Researcher: The target is a YdhG-like domain-containing protein from unclassified Chloroflexota, possibly a single domain of it: MPTPASVEEYIAALPEAQRGPLQQLRAAVVGAAPEATEVITYQMPGLRLDDRFLVSYAAYRRHYSLFPASDAVVETLGDEVRPYLAGRGTIRFPADRPIPVDLVRRIVEVRLREHAAHGRRR

The starting minibinder is: SELIEILKELEKELDEADNEFFDVMQEIQEIDDEIRRKKKSGSGSGSKSEIKKIFREIDRLEKNIKMLIKKAAYIDKKIDKVEEAIEAKEDQ

Predicted complex (target, then binder):
């Protein structure tokens, strides 16, 4: 399957059951970072801000993943994000229940603060 | 049951694929950051061979990303089949 040319193309290629939930994830991500640009990166939808990677996300059969679970994300959100952590840097939302869109927004907000801090260290 | 143990092993394999993806993502971002620092300070003694080596490394990492995404999708598909087998057995 070729790399999708757009986020819309990515979603259109998903099984029907996943399209709604992924659109909800997308809306939460985009809504939290209105100055960021939607892109396809790492062959999946994501956001870049000031031409720097911010987040990416993907649909799988049994879960939706959000990247990255940075140290700042884990430290700031603590027990609220801990049930969804997988591996060293992945957040997974089980497909058998609603995506916690408020948590998604707060994850992106932490990433925005990290982005702002990185710019100050220039 | 044996199917449940297979499911646990597949979930562990998916975690490992995601860890590799995260590591490659971090490497690409570090290379991108280094390129930006060099552009800001002006070109130092960067040679054409050094630049070529950097682009070869980026190409290798992006190829790894493509492989890891396919691997994760394949593992996820196997998990789906094992879940179907578990459900069929529970109906008996």
């Amino acid at each position: 399957m070729p790399t999708p040319a757009s986020v819309e193309e990515y979603i259109a290629a998903l099984p029907e059951a996943q399209r709604g939930p992924l659109q909800q994830l997308r809306a939460a991500v985009v809504g939290a970072a209105p100055e960021a640009t939607e892109v396809i990166t790492y062959q999946m939808p994501g956001l870049r801000l000031d031409d720097r990677f911010l987040v990416s996300y993907a649909a799988y059969r049994r879960h939706y993943s959000l990247f990255p679970a940075s140290d700042a994300v884990v430290e700031t959100l603590g027990d609220e994000v801990r049930p969804y952590l997988a591996g060293r840097g992945t957040i997974r939302f089980p497909a058998d229940r609603p995506i916690p869109v408020d948590l998604v927004r707060r994850i992106v907000e932490v990433r925005l603060r990290e982005h702002a801090a990185h710019g100050r260290r220039r | 049951s044996e199917l449940i143990e297979i499911l646990k092993e597949l979930e562990k394999e998916l975690d490992e694929a995601d860890n590799e993806f995260f590591d490659v993502m971090q490497e690409i971002q570090e290379i991108d950051d280094e390129i930006r620092r060099k552009k800001k300070s002006g070109s130092g003694s960067g040679s054409k061979s050094e630049i070529k080596k950097i682009f070869r490394e980026i190409d290798r990492l992006e190829k790894n990303i493509k492989m890891l995404i396919k691997k994760a999708a394949y593992i996820d598909k196997k998990i789906d089949k094992v879940e179907e087998a578990i459900e069929a057995k529970e109906d008996q």

All structures and binding outcomes here are predictions, with no measured affinities behind them.

In the model, do the binder substitutions R to F at position 36 and E to P at 83 tighten or loosen the complex?

Modeller: They loosen the modelled complex greatly. In the first helix, F36 still touches target R52 but lacks arginine's salt bridge and backbone hydrogen bond to target D51. In the second, P83 abandons a salt bridge with target R62, and proline may also disturb the helix. Either substitution could be responsible.

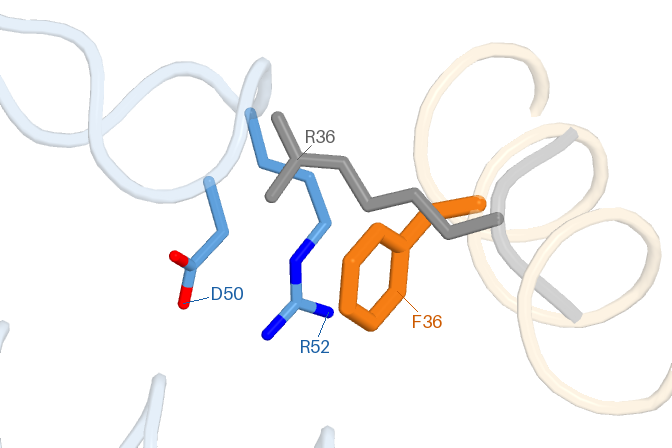
R to F at position 36 near target D50 and R52, with the old side chain gray, the new one orange and target residues blue. Each close-up shows one of several predicted models, with close polar atoms joined by dashes; only those that persist from model to model count as bonds in the text.

Researcher: Is complex formation favoured by E to Q at position 11, D to E at 23, A to Y at 72 and I to F at 79?

Modeller: Predicted formation is about the same. Q11 loses the salt bridge to target R62, while E23 keeps one to target R88. Y72 reaches target H63 as well as Y60, and F79 stays against R62. The pose shifts, and gains may offset losses.

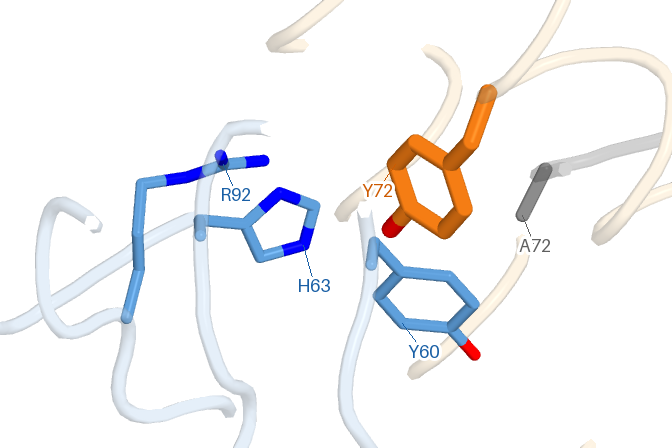
A to Y at position 72, with target Y60, H63 and R92.

Researcher: Would N to T at position 19 and K to Q at 77 hurt the binder's grip?

Modeller: No, predicted binding holds steady. Threonine preserves asparagine's hydrogen bond to the backbone of target R88, though not its contact with G87. Q77 settles against target R61, which lysine only grazes.

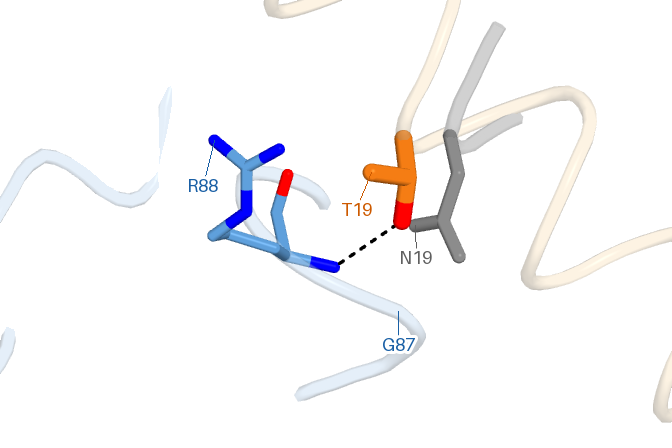
N to T at position 19, beside target G87 and R88.

Researcher: Is binding gained or reduced with N to H at position 19 and R to Q at 36?

Modeller: Predicted binding is sharply reduced. The original residues hydrogen-bond to the target backbone at R88 and D51, respectively. The mutant cannot be placed reliably, so its contacts offer no explanation.

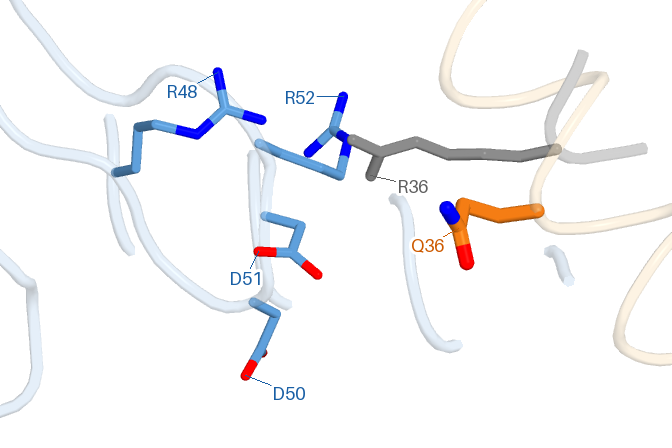
R to Q at position 36, with target R48, D50, D51 and R52.

Researcher: Are F to Y at position 22, Q to Y at 29, K to Q at 66 and I to H at 69 tolerated without loss of affinity?

Modeller: No, much of the predicted affinity is lost. Y22 loses contact with target P68, Y29 stays on target F53, and Q66 only brushes target Q43. H69 leaves target Y42 and M44, a hydrophobic patch that plausibly suits isoleucine better, though no substitution is isolated.

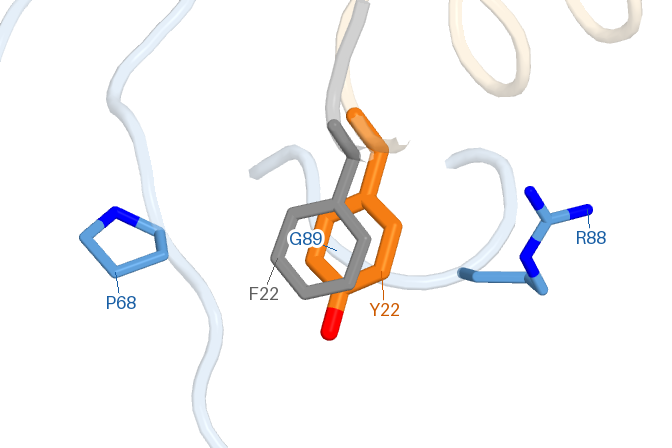
F to Y at position 22, near target P68, R88 and G89.

Researcher: Does the complex tighten or loosen with F to S at position 22, D to N at 23, Q to N at 29 and D to N at 33?

Modeller: It loosens in the model. S22 trades ring packing on target P68 and R88 for contact with F67 and a backbone hydrogen bond to G89. N29 still meets target F53. Neutralising binder positions 23 and 33 removes salt bridges to target R88 and R52, probably a cost, although N33 hydrogen-bonds to R52.

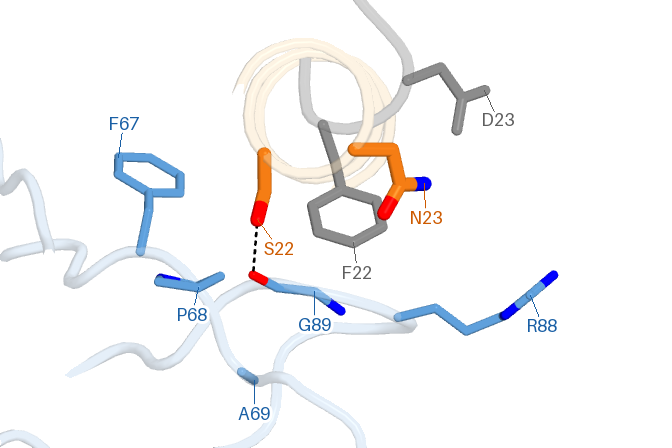
F to S at position 22 and D to N at 23, with target F67, P68, A69, R88 and G89.

Researcher: Is formation favoured or disfavoured by N to E at position 19, Q to V at 29, R to D at 36 and D to F at 76?

Modeller: Disfavoured, as predicted here. E19 and D36 form salt bridges with target R88 and R52, and V29 stays on target F53. But the pose shifts, and positions 19, 36 and 76 lose their hydrogen bonds to the target backbone at R88, D51 and R61. Matching charges may not compensate for that.

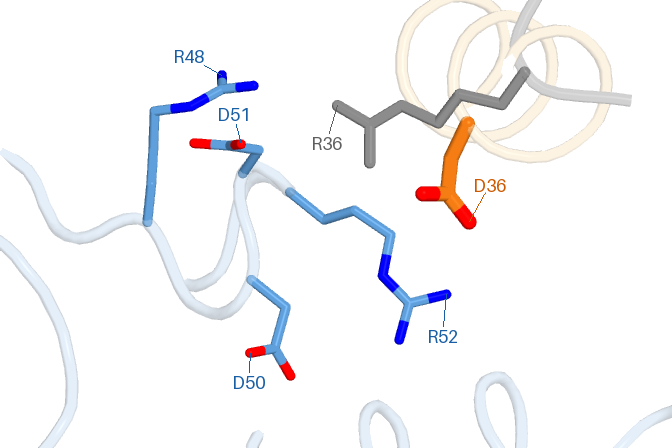
R to D at position 36, alongside target R48, D50, D51 and R52.

Researcher: Would D to E at position 18 weaken the grip?

Modeller: No, it improves predicted binding, and this mutant becomes the current lead. Glutamate keeps aspartate's salt bridge to target R92, adds hydrogen bonds to Y60 and S65, and packs against Y60 and F67. Its extra methylene apparently gives the same charge enough reach to engage the target's strands more fully.

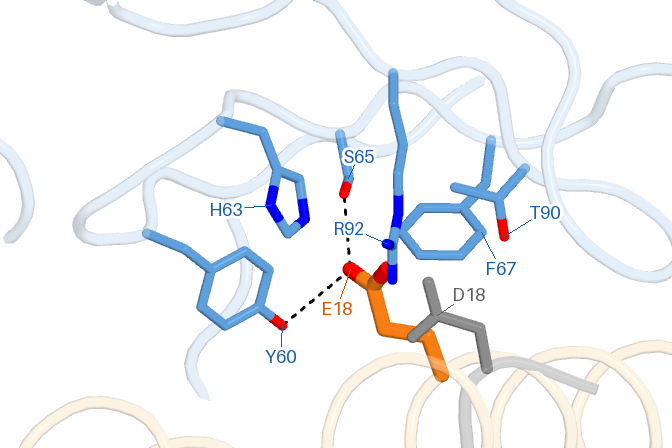
D to E at position 18, among target Y60, H63, S65, F67, T90 and R92.

Researcher: Is binding gained or reduced with L to F at position 14 and I to Q at 65?

Modeller: Predicted binding falls below the current lead's. Leucine touches target Y60 and H63, whereas F14 keeps only Y60. Q65 remains on target Y42, but its polar amide may suit that ring less than isoleucine does. Binder E18 also loses its packing on target F67.

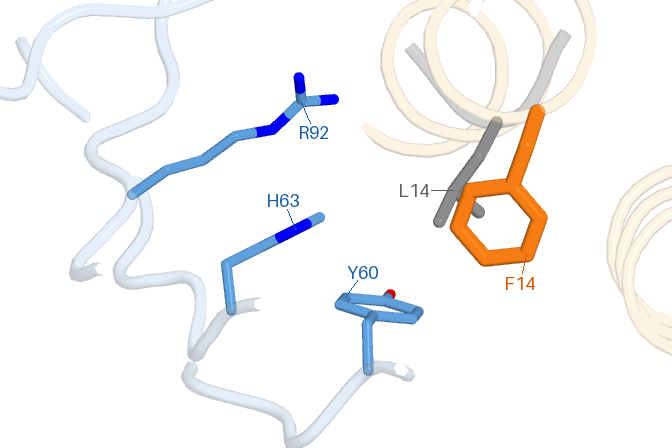
L to F at position 14, with target Y60, H63 and R92.

Researcher: Does affinity survive F to V at position 22, D to E at 32, D to E at 33 and E to L at 62?

Modeller: Yes, predicted affinity even improves, making this the current lead. V22 contacts target F67 and G89, where phenylalanine lies across P68, R88 and G89. The other three positions lack steady contacts beforehand. Now E33 forms a salt bridge with target R52, L62 lies against target Y42, and E32 skims target R48. Longer acidic reach and added hydrophobic contact may both help.

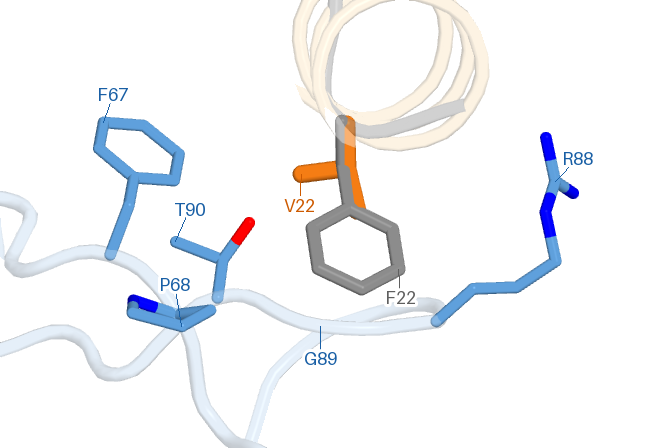
F to V at position 22, near target F67, P68, R88, G89 and T90.

Researcher: Do E to R at position 18 and D to S at 80 tighten or loosen the complex?

Modeller: The modelled complex becomes far looser and adopts a different pose. R18 meets target M44, F67 and Y60, giving up glutamate's bonds to S65 and R92. A positive charge would be expected to repel R92. S80 also loses the salt bridge to target R61.

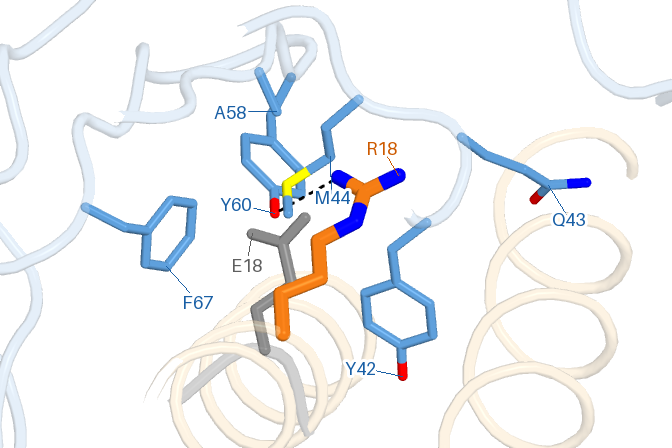
E to R at position 18, with target Y42, Q43, M44, A58, Y60 and F67.

Researcher: Is formation favoured by E to R at position 83?

Modeller: Predicted formation is essentially unaffected. Arginine still rests against target R62, without glutamate's salt bridges to R61 and R62. Those bridges seem dispensable, perhaps because water competes for them.

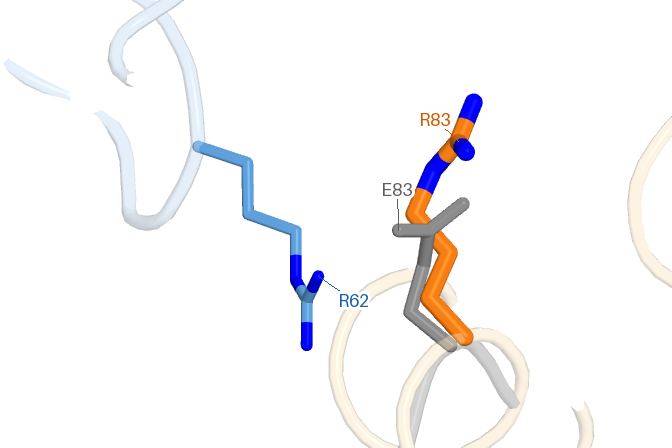
E to R at position 83, beside target R62.

Researcher: Would L to F at position 14 with E to L at 83 hurt the grip?

Modeller: No, the predicted grip improves, and this becomes the current lead. F14 keeps leucine's contacts with target Y60 and H63 and adds R92. L83 gives up the salt bridges but stays against target R62, possibly along its aliphatic stem. F14 also appears in the weaker mutant with Q65, so its value may depend on the accompanying residues.

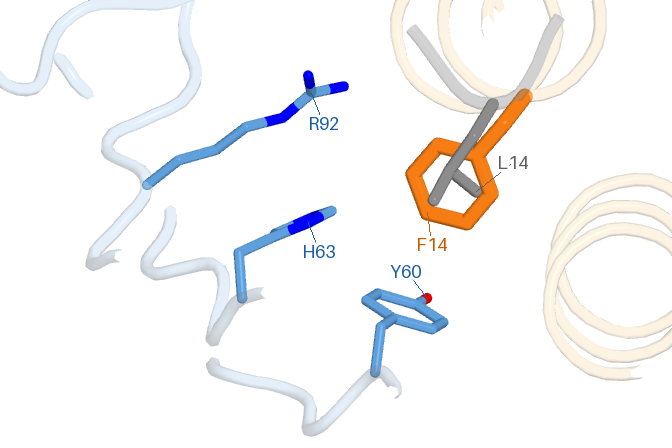
L to F at position 14, with target Y60, H63 and R92.

Researcher: Is binding gained or reduced with M to Q at position 67 and K to E at 81?

Modeller: Neither; the prediction is about unchanged. These second-helix positions have no lasting target contact before or after, which probably explains the tolerance.

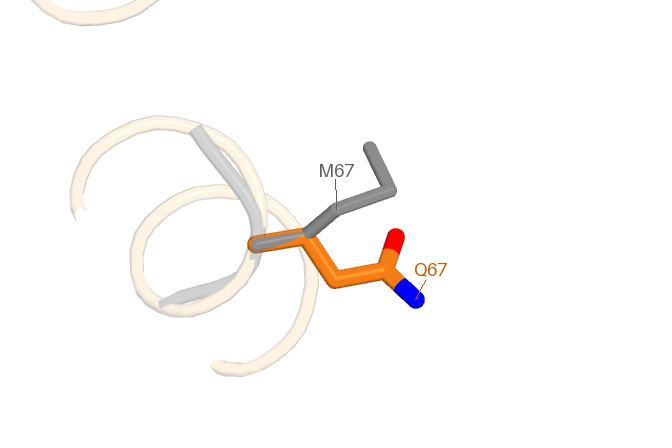
M to Q at position 67, with no target residue close enough to draw.

Researcher: Is D to S at position 80 tolerated on its own?

Modeller: Yes, with predicted affinity about unchanged. Serine loses the salt bridge and hardly reaches target R61. That points to R18 as the main problem in the earlier pairing, although the lead has since changed.

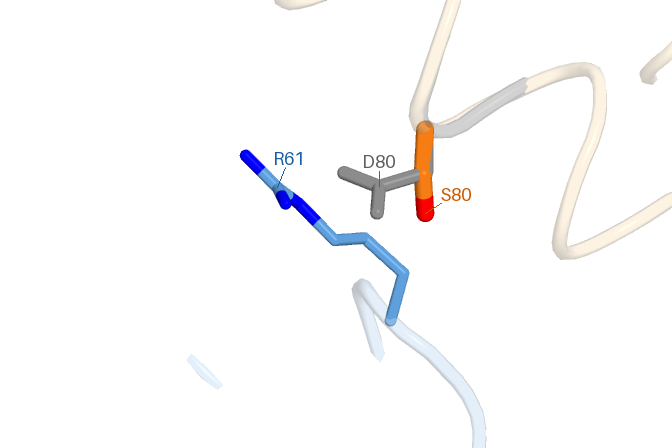
D to S at position 80, next to target R61.

Researcher: Does the complex tighten or loosen with E to K at position 11, E to D at 16, F to M at 21 and S to A at 41?

Modeller: Neither, in the model. K11 drops the salt bridge to target R62, and positions 16 and 41 stay out of steady contact. M21 gives up phenylalanine's packing on target Y42, M44 and F67 and merely grazes Y60. Binder M25 picks up target M44, perhaps compensating in part.

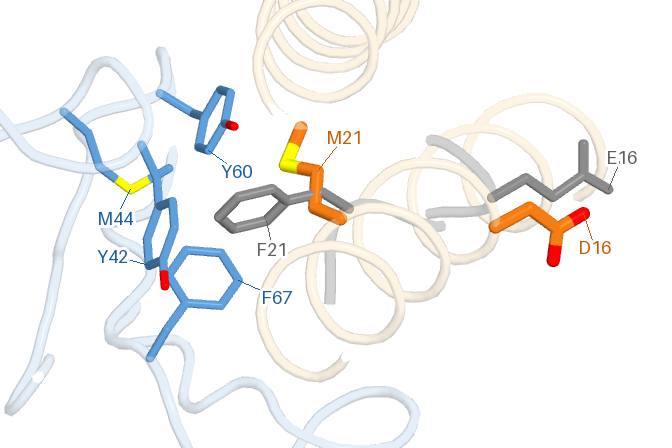
F to M at position 21 and E to D at 16, with target Y42, M44, Y60 and F67.

Researcher: Is formation favoured or disfavoured by I to K at position 6 and N to D at 19?

Modeller: Neither; predicted formation stays about level. Position 6 makes no steady target contact either way. D19 keeps asparagine's contacts with target G87 and R88, including the backbone hydrogen bond, and adds a salt bridge to R88 without evident benefit.

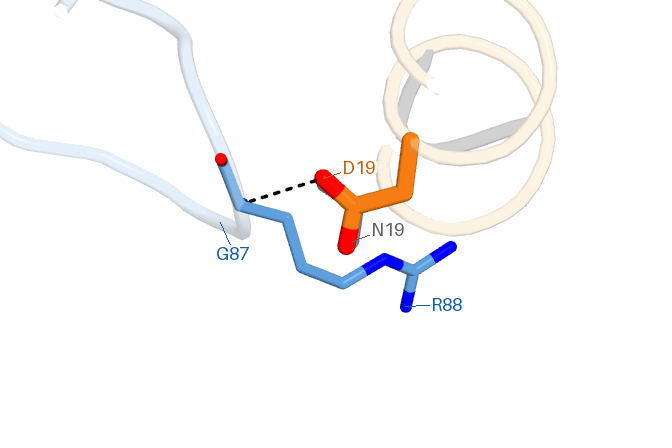
N to D at position 19, by target G87 and R88.

Researcher: Which design comes out best overall?

Modeller: The current lead, carrying F14, E18, V22, E32, E33, L62 and L83. It is predicted to bind far better than the start, with a confidently modelled interface: SELIEILKELEKEFDEAENEFVDVMQEIQEIEEEIRRKKKSGSGSGSKSEIKKIFREIDRLLKNIKMLIKKAAYIDKKIDKVLEAIEAKEDQ

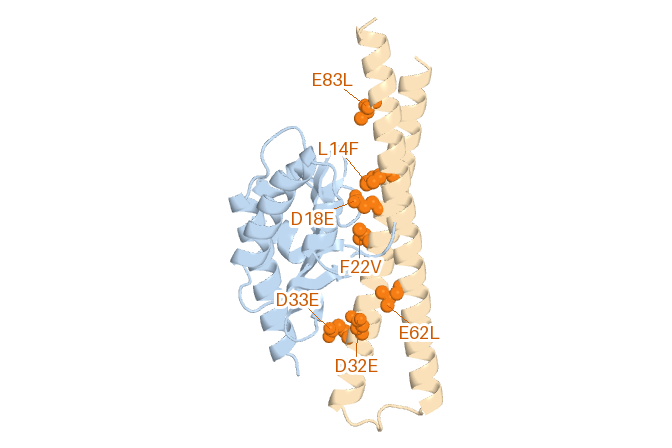
The final complex, with the target pale blue, the binder pale orange and side chains that differ from the start as orange spheres.

Researcher: What does this target want from a binder?

Modeller: The predictions most clearly favour glutamate at binder position 18, reaching target S65 and R92. They also favour hydrophobic side chains: F14 on target Y60 and H63, V22 and M25 on target F67, L62 and I65 on target Y42, I69 on target M44, and L83 on target R62. Acids at 23 and 33 complement target R88 and R52, while N19, R36 and D76 hydrogen-bond to the target backbone, with threonine or aspartate also serving at 19. Support for most of these is indirect, coming from combined substitutions.

The salt bridges from 11, 80 and 83 look optional, and methionine is tolerated at 21. The models argue against arginine at 18 and, less certainly, against replacing R36, putting polar residues at 65 or 69, or placing proline at 83.